Researcher: The target is a YceI family protein from Polyangium. Where does the nanobody sit on it?

Target sequence: MRTWMLSLFALVVPLGCAVPSNFPSQEELYDEPRDYNRFAVFSHGREVIGGQVNAGGVLGLDVNLGRYTDADDHALRGRVYGRLVDMRIEGDRVRGLASSLPFELAIAREERVVTARGLVYGRNVEVALSDERARVVLGPCELDLGRRGPVYVGRKRCDGRWQPEEVELQVGRGLSTWSDAERLSALSLMLFMD

Starting nanobody: QVQLVESGGGLVQAGGSLRLSCAASGFTFSNYVMGWYRQAPGKQRELVAAIFTDGDGVYADFVKGRFTISRGNAKNTVYLQMNSLSVEDTAVYYCATIGKDVSKTDRQTYWGQGTQVTVSS

Modeller: On the strands carrying target residues Arg93, Arg95 to Leu97, Leu101 to Glu104 and Asn124, plus nearby loops. Numbering is sequential along each chain, with no antibody scheme. The structures and the direction of every binding change are computed, and no measurement confirms them.

In the binder's CDR2, Asp54 forms salt bridges with target Arg93 and Arg95, and Asp56 with Arg95. Binder Phe52 lies against target Arg95 and Glu104, and binder Val58 against target Gly96 and Leu97. Target Pro102 meets binder Ala50 and Ile98, target Leu119 meets binder Val33, and target Leu101 meets framework Tyr37 and Leu47. In CDR3, Lys100 makes a backbone hydrogen bond to target Asn124.

Researcher: What happens with the binder swaps V102Y and R107S?

Modeller: Both are in CDR3, where Val102 has no steady target contact and Arg107 only grazes target Pro140. The mutant is a poorer predicted binder than the start. It has no reliable pose, so contacts cannot say why.

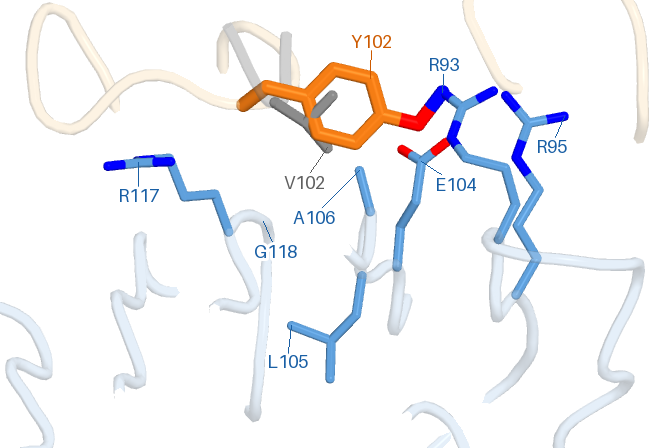
V102Y near target Glu104, Arg117 and Gly118, with the old side chain gray, the new one orange and target residues blue. Dashes in these pictures mark polar contacts in a single prediction; only those that persist from model to model count as bonds in the text.

Researcher: And V102R with R107F?

Modeller: These replace the same loosely engaged valine and arginine, and predicted affinity is lower. The pair moves a positive charge along the loop and adds an aromatic ring, but without a dependable pose neither can be singled out.

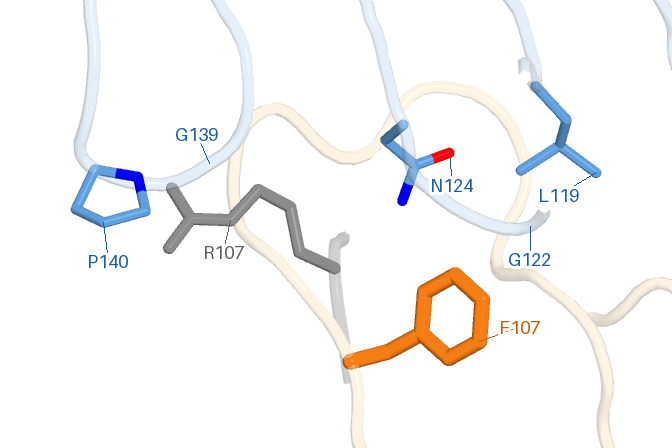
R107F with target Gly122, Asn124, Gly139 and Pro140.

Researcher: What about D54E and D106L?

Modeller: Asp54 pairs with target Arg93 and Arg95, while Asp106 in CDR3 has no lasting partner on the target. This is a poorer predicted binder, with no clear placement. Glutamate's extra carbon may misalign the salt bridges, though the leucine could equally be responsible.

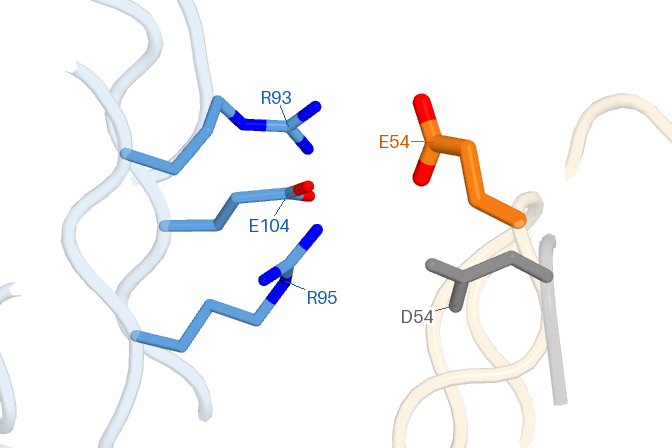
D54E beside target Arg93, Arg95 and Glu104.

Researcher: How does D56E fare alone?

Modeller: Asp56 has a salt bridge to target Arg95. Predicted affinity is about the same, so the start remains the running best. Glu56 keeps the bridge and rests against that arginine, but also approaches the like charge of target Glu90. The added packing and the repulsion may cancel.

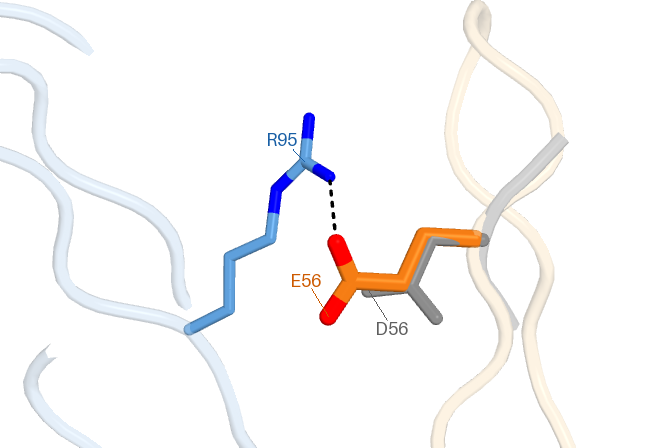
D56E beside target Arg95.

Researcher: And V102Y by itself?

Modeller: Val102 has no steady contact to lose, yet predicted affinity drops. No trustworthy pose emerges. Perhaps the loop, as it stands in the start, cannot position a large ring usefully.

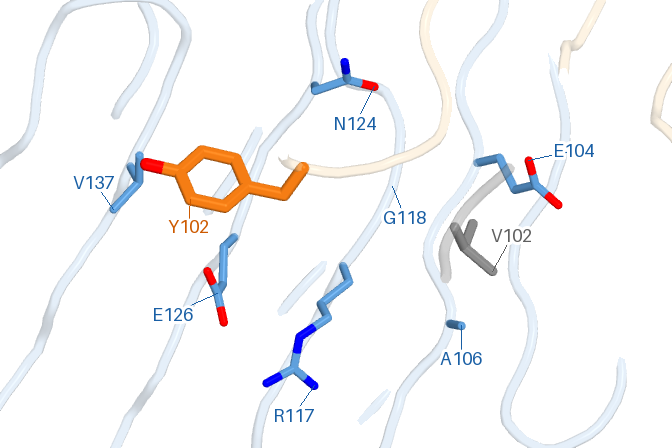
V102Y laid onto the earlier pose, near target Glu104, Arg117 and Asn124.

Researcher: What do K100L and V102W do together?

Modeller: Lys100 has the backbone hydrogen bond to target Asn124, and Val102 is unengaged. The mutant is a poorer predicted binder, and its placement is uncertain. Two bulky hydrophobic side chains so close together may be hard for this loop to accommodate.

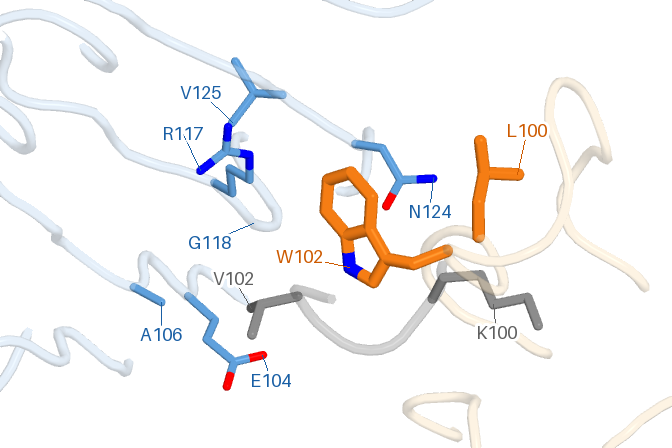
K100L and V102W laid onto the earlier pose, near target Glu104, Arg117 and Asn124.

Researcher: And K100G with V102W?

Modeller: Again the swaps replace the lysine bonded to target Asn124 and the idle valine. Predicted affinity is higher, and this becomes the running best. Gly100 keeps the backbone bond, which needs no side chain. Trp102 lies against target Glu104, Arg117 and Gly118, with a backbone hydrogen bond to Arg117. Elsewhere, binder Ile98 gains target Gly122, and binder Leu47 loses target Ser100.

This differs from the previous mutant only in having glycine rather than leucine at 100. Glycine's small size and flexible backbone plausibly let the ring reach the target.

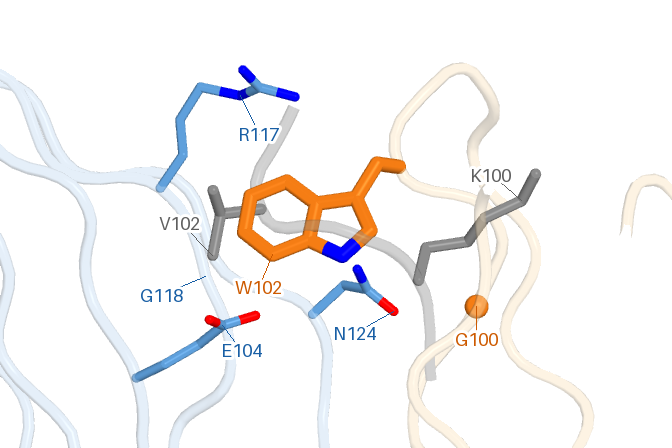
K100G and V102W with target Glu104, Arg117, Gly118 and Asn124, the old binder laid onto the new pose.

Researcher: On that background, what about Y59W and R107S?

Modeller: Tyr59 in CDR2 just brushes target Leu97, and Arg107 now leans on target Gly139. The result is a better predicted binder, and both swaps carry forward. Trp59 still only brushes Leu97, and Ser107 has no steady contact. However, binder Phe52 gains target Phe103, and binder Val58 gains target Pro102. CDR2 may be seated more snugly on the strands, though neither swap can take the credit alone.

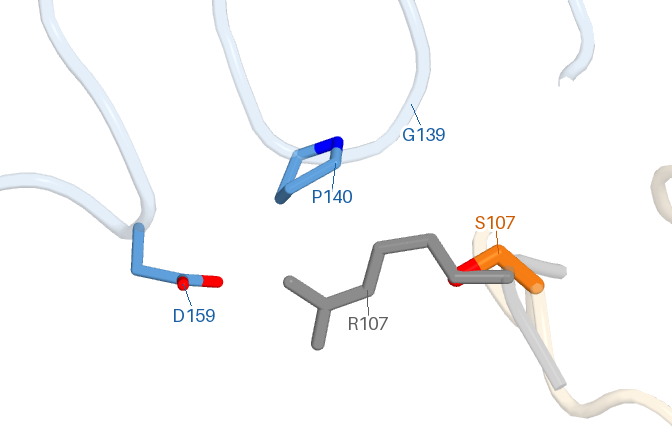
R107S with target Gly139, Pro140 and Asp159.

Researcher: What does F52P do?

Modeller: Phe52 now touches target Arg95, Pro102, Phe103 and Glu104. Predicted affinity is far lower than for the running best, and no pose is convincing. Proline probably leaves that broad surface uncovered, and its constrained backbone may also distort CDR2.

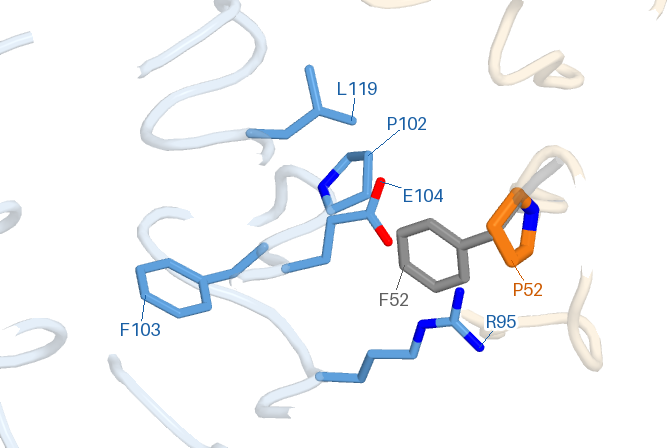
F52P laid onto the earlier pose, with target Arg95, Pro102, Phe103 and Glu104.

Researcher: And D101Q?

Modeller: Asp101 in CDR3 makes only glancing contact with target Asn124. Even so, the mutant is a much poorer predicted binder, with no settled pose. The contacts do not explain this. The aspartate might help shape the loop between binder Gly100 and Trp102.

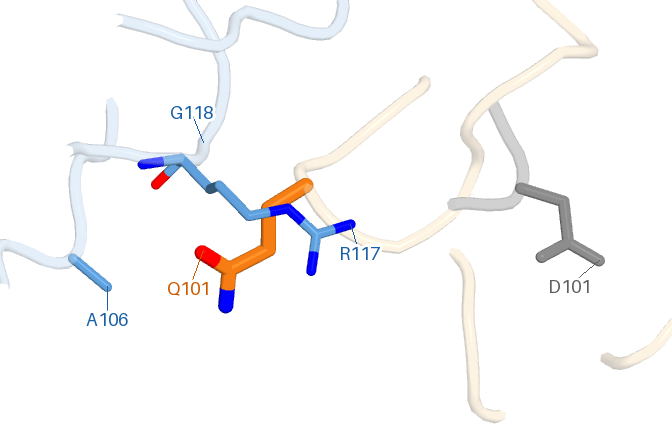
D101Q laid onto the earlier pose, near target Ala106, Arg117 and Gly118.

Researcher: How about D54M with D56E?

Modeller: In the running best, both aspartates form salt bridges with target Arg95, and Asp56 also rests against it. Predicted affinity is much lower, and the binder cannot be placed reliably. Methionine removes a negative charge that complements the arginine. That is the likelier cause, since D56E alone is neutral, albeit in the starting background.

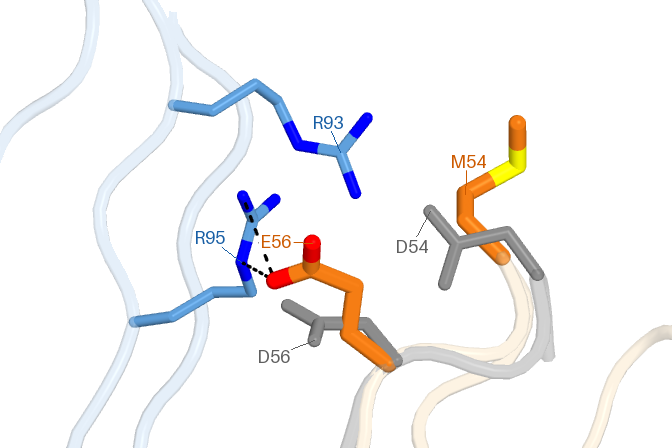
D54M and D56E beside target Arg93 and Arg95.

Researcher: And F52H with D54E?

Modeller: Phe52 covers target Arg95 and Pro102 to Glu104, while Asp54 pairs with that same arginine. This is a far poorer predicted binder, without a credible pose. Histidine is smaller and more polar than phenylalanine, and glutamate is longer than aspartate, so packing and charge pairing may both suffer.

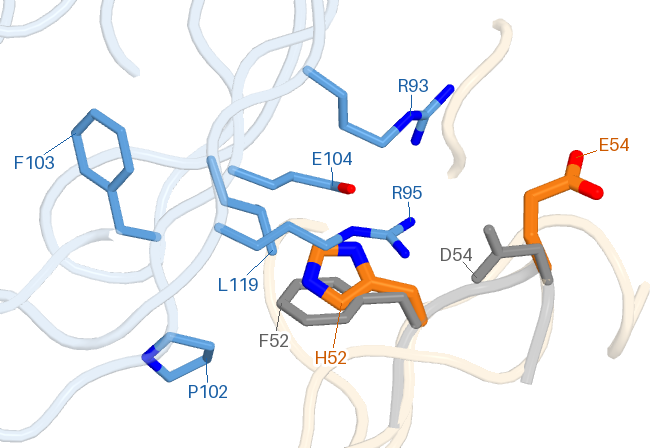
F52H and D54E laid onto the earlier pose, with target Arg93, Arg95, Pro102 and Glu104.

Researcher: What happens with W102Y?

Modeller: In the running best, Trp102 lies across target Arg117, Gly118, Asn124, Val125 and Glu126. Predicted affinity is higher with tyrosine, making this the running best. Tyr102 sits against target Glu104, Gly118 and Asn124, and hydrogen bonds to Glu104. A hydroxyl suits a carboxylate partner, which may outweigh the larger ring's coverage.

Tyrosine here lowers predicted affinity in the start, so its value seems to depend on the other swaps, plausibly the glycine at binder position 100.

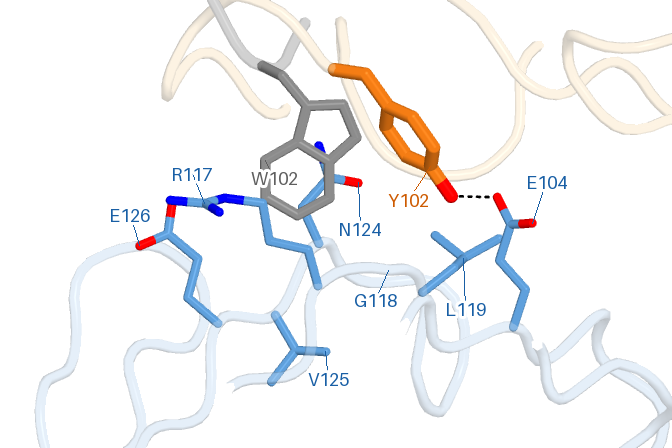
W102Y among target Glu104, Arg117, Gly118 and Asn124.

Researcher: What about F52I and I98W?

Modeller: Phe52 still spans target Arg95 and Pro102 to Glu104, and Ile98 in CDR3 touches the same proline. Predicted affinity is far lower, with no dependable pose. Isoleucine is hydrophobic but lacks a flat ring face, and tryptophan may crowd the proline. Either could account for the loss.

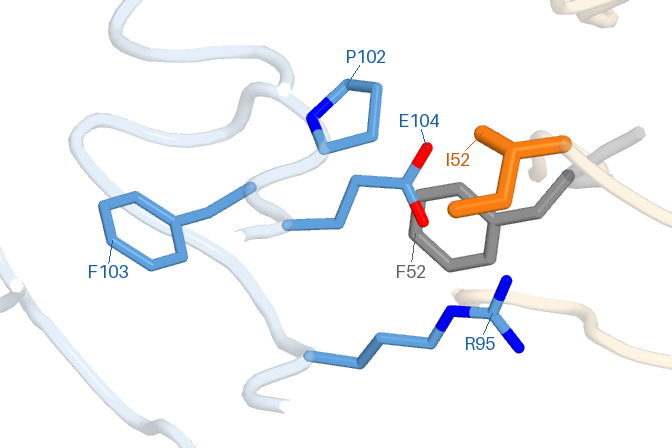
F52I laid onto the earlier pose, with target Arg95, Pro102, Phe103 and Glu104.

Researcher: And Y102W with Q108N?

Modeller: Tyr102 hydrogen bonds to target Glu104 and touches Gly118 and Asn124, whereas Gln108 in CDR3 has no steady contact. The mutant is a poorer predicted binder. Trp102 settles against target Asn124, Val125 and Glu126, and binder Asn108 stays unengaged. Losing the bond to target Glu104 is the likely cost.

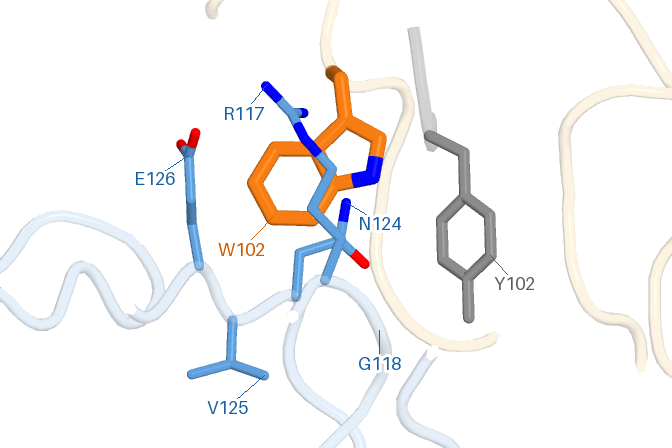
Y102W with target Asn124, Val125 and Glu126, the old binder laid onto the new pose.

Researcher: How does N31T with Y102W compare?

Modeller: Asn31 in CDR1 has no regular target partner, and Tyr102 holds target Glu104. Here predicted affinity is much lower than for the running best. Thr31 makes no steady contact either, while Trp102 meets target Arg117 and Asn124 to Glu126, missing Glu104. Binder Val58 also loses target Pro102. That may explain the size of the drop, though the threonine's role is unclear.

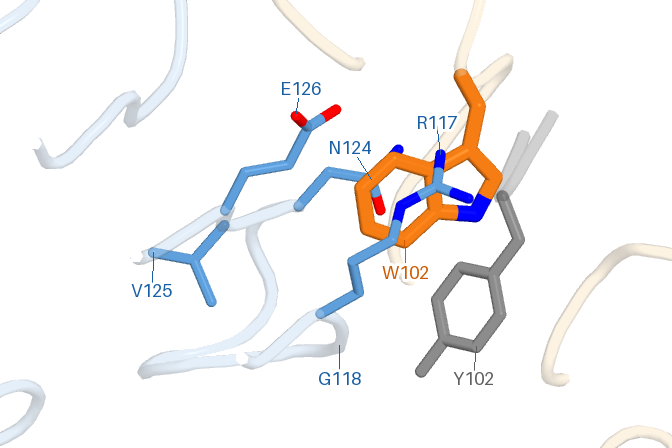
Y102W with target Arg117, Asn124, Val125 and Glu126, the old binder laid onto the new pose.

Researcher: What does F52A do?

Modeller: It removes the ring lying on target Arg95, Pro102, Phe103 and Glu104. The mutant is a far poorer predicted binder and has no reliable placement. A methyl group presumably cannot fill the space. Since alanine lacks proline's backbone constraints, this points to the ring itself as important.

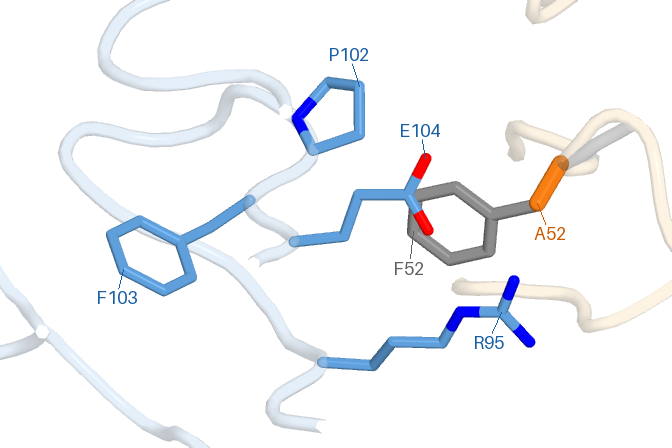
F52A laid onto the earlier pose, with target Arg95, Pro102, Phe103 and Glu104.

Researcher: And Y102W with T105S?

Modeller: Tyr102 engages target Glu104, Gly118 and Asn124, while Thr105 in CDR3 has no lasting contact. Predicted affinity is lower. Trp102 touches target Arg117 and Asn124, and binder Ser105 finds no steady partner. The missing hydrogen bond to target Glu104 is again the probable reason, although the serine's effect is not isolated.

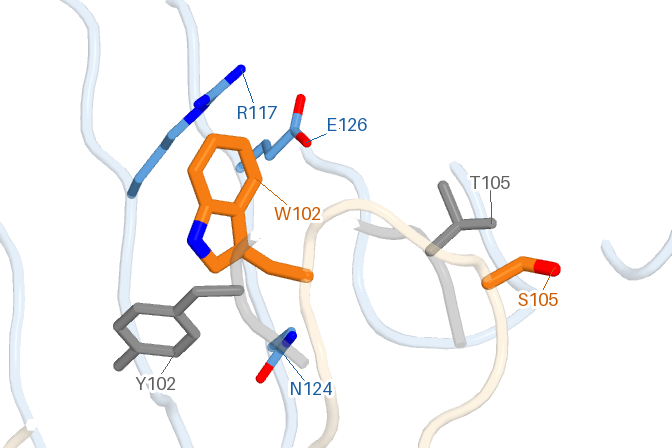
Y102W and T105S with target Arg117, Asn124 and Glu126, the old binder laid onto the new pose.

Researcher: Which design ranks highest overall?

Modeller: The one carrying Y59W, K100G, V102Y and R107S. It is a far better predicted binder than the start, and its modelled interface is moderately confident.

Its sequence: QVQLVESGGGLVQAGGSLRLSCAASGFTFSNYVMGWYRQAPGKQRELVAAIFTDGDGVWADFVKGRFTISRGNAKNTVYLQMNSLSVEDTAVYYCATIGGDYSKTDSQTYWGQGTQVTVSS

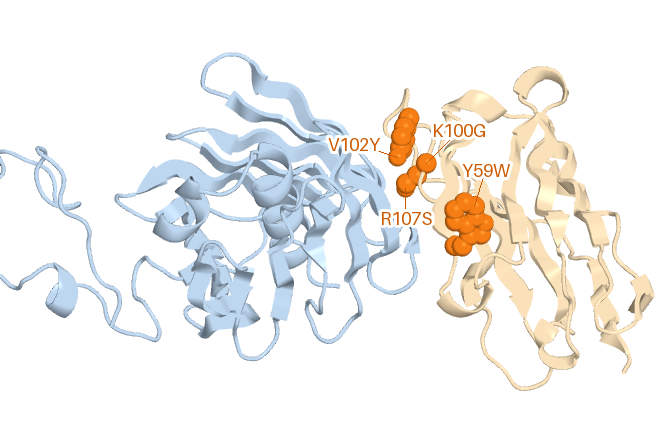
The whole final complex, target pale blue and binder pale orange, with side chains that differ from the start as orange spheres.

Researcher: So what does this target want from a binder?

Modeller: In CDR2, the predictions favor phenylalanine at 52, spread over target Arg95 and Pro102 to Glu104, and acids facing the target's arginines: aspartate at 54, and aspartate or possibly glutamate at 56. Around them, binder Val33, Ala50, Val58 and Ile98 provide hydrophobic packing on target Leu97, Pro102 and Leu119.

In CDR3, they favor glycine at 100 together with an aromatic residue at 102, preferably a tyrosine that can hydrogen bond to target Glu104. Binder Gly99 and Gly100 add backbone bonds to target Gly122 and Asn124, respectively. Binder Trp59 and Ser107 are favored as a pair, apparently acting indirectly.

The predictions argue against replacing binder Phe52 or Asp54, although 54 only ever changes alongside another position. They also disfavor a large side chain at 102 while 100 remains bulky, and glutamine in place of binder Asp101, however little that residue touches the target.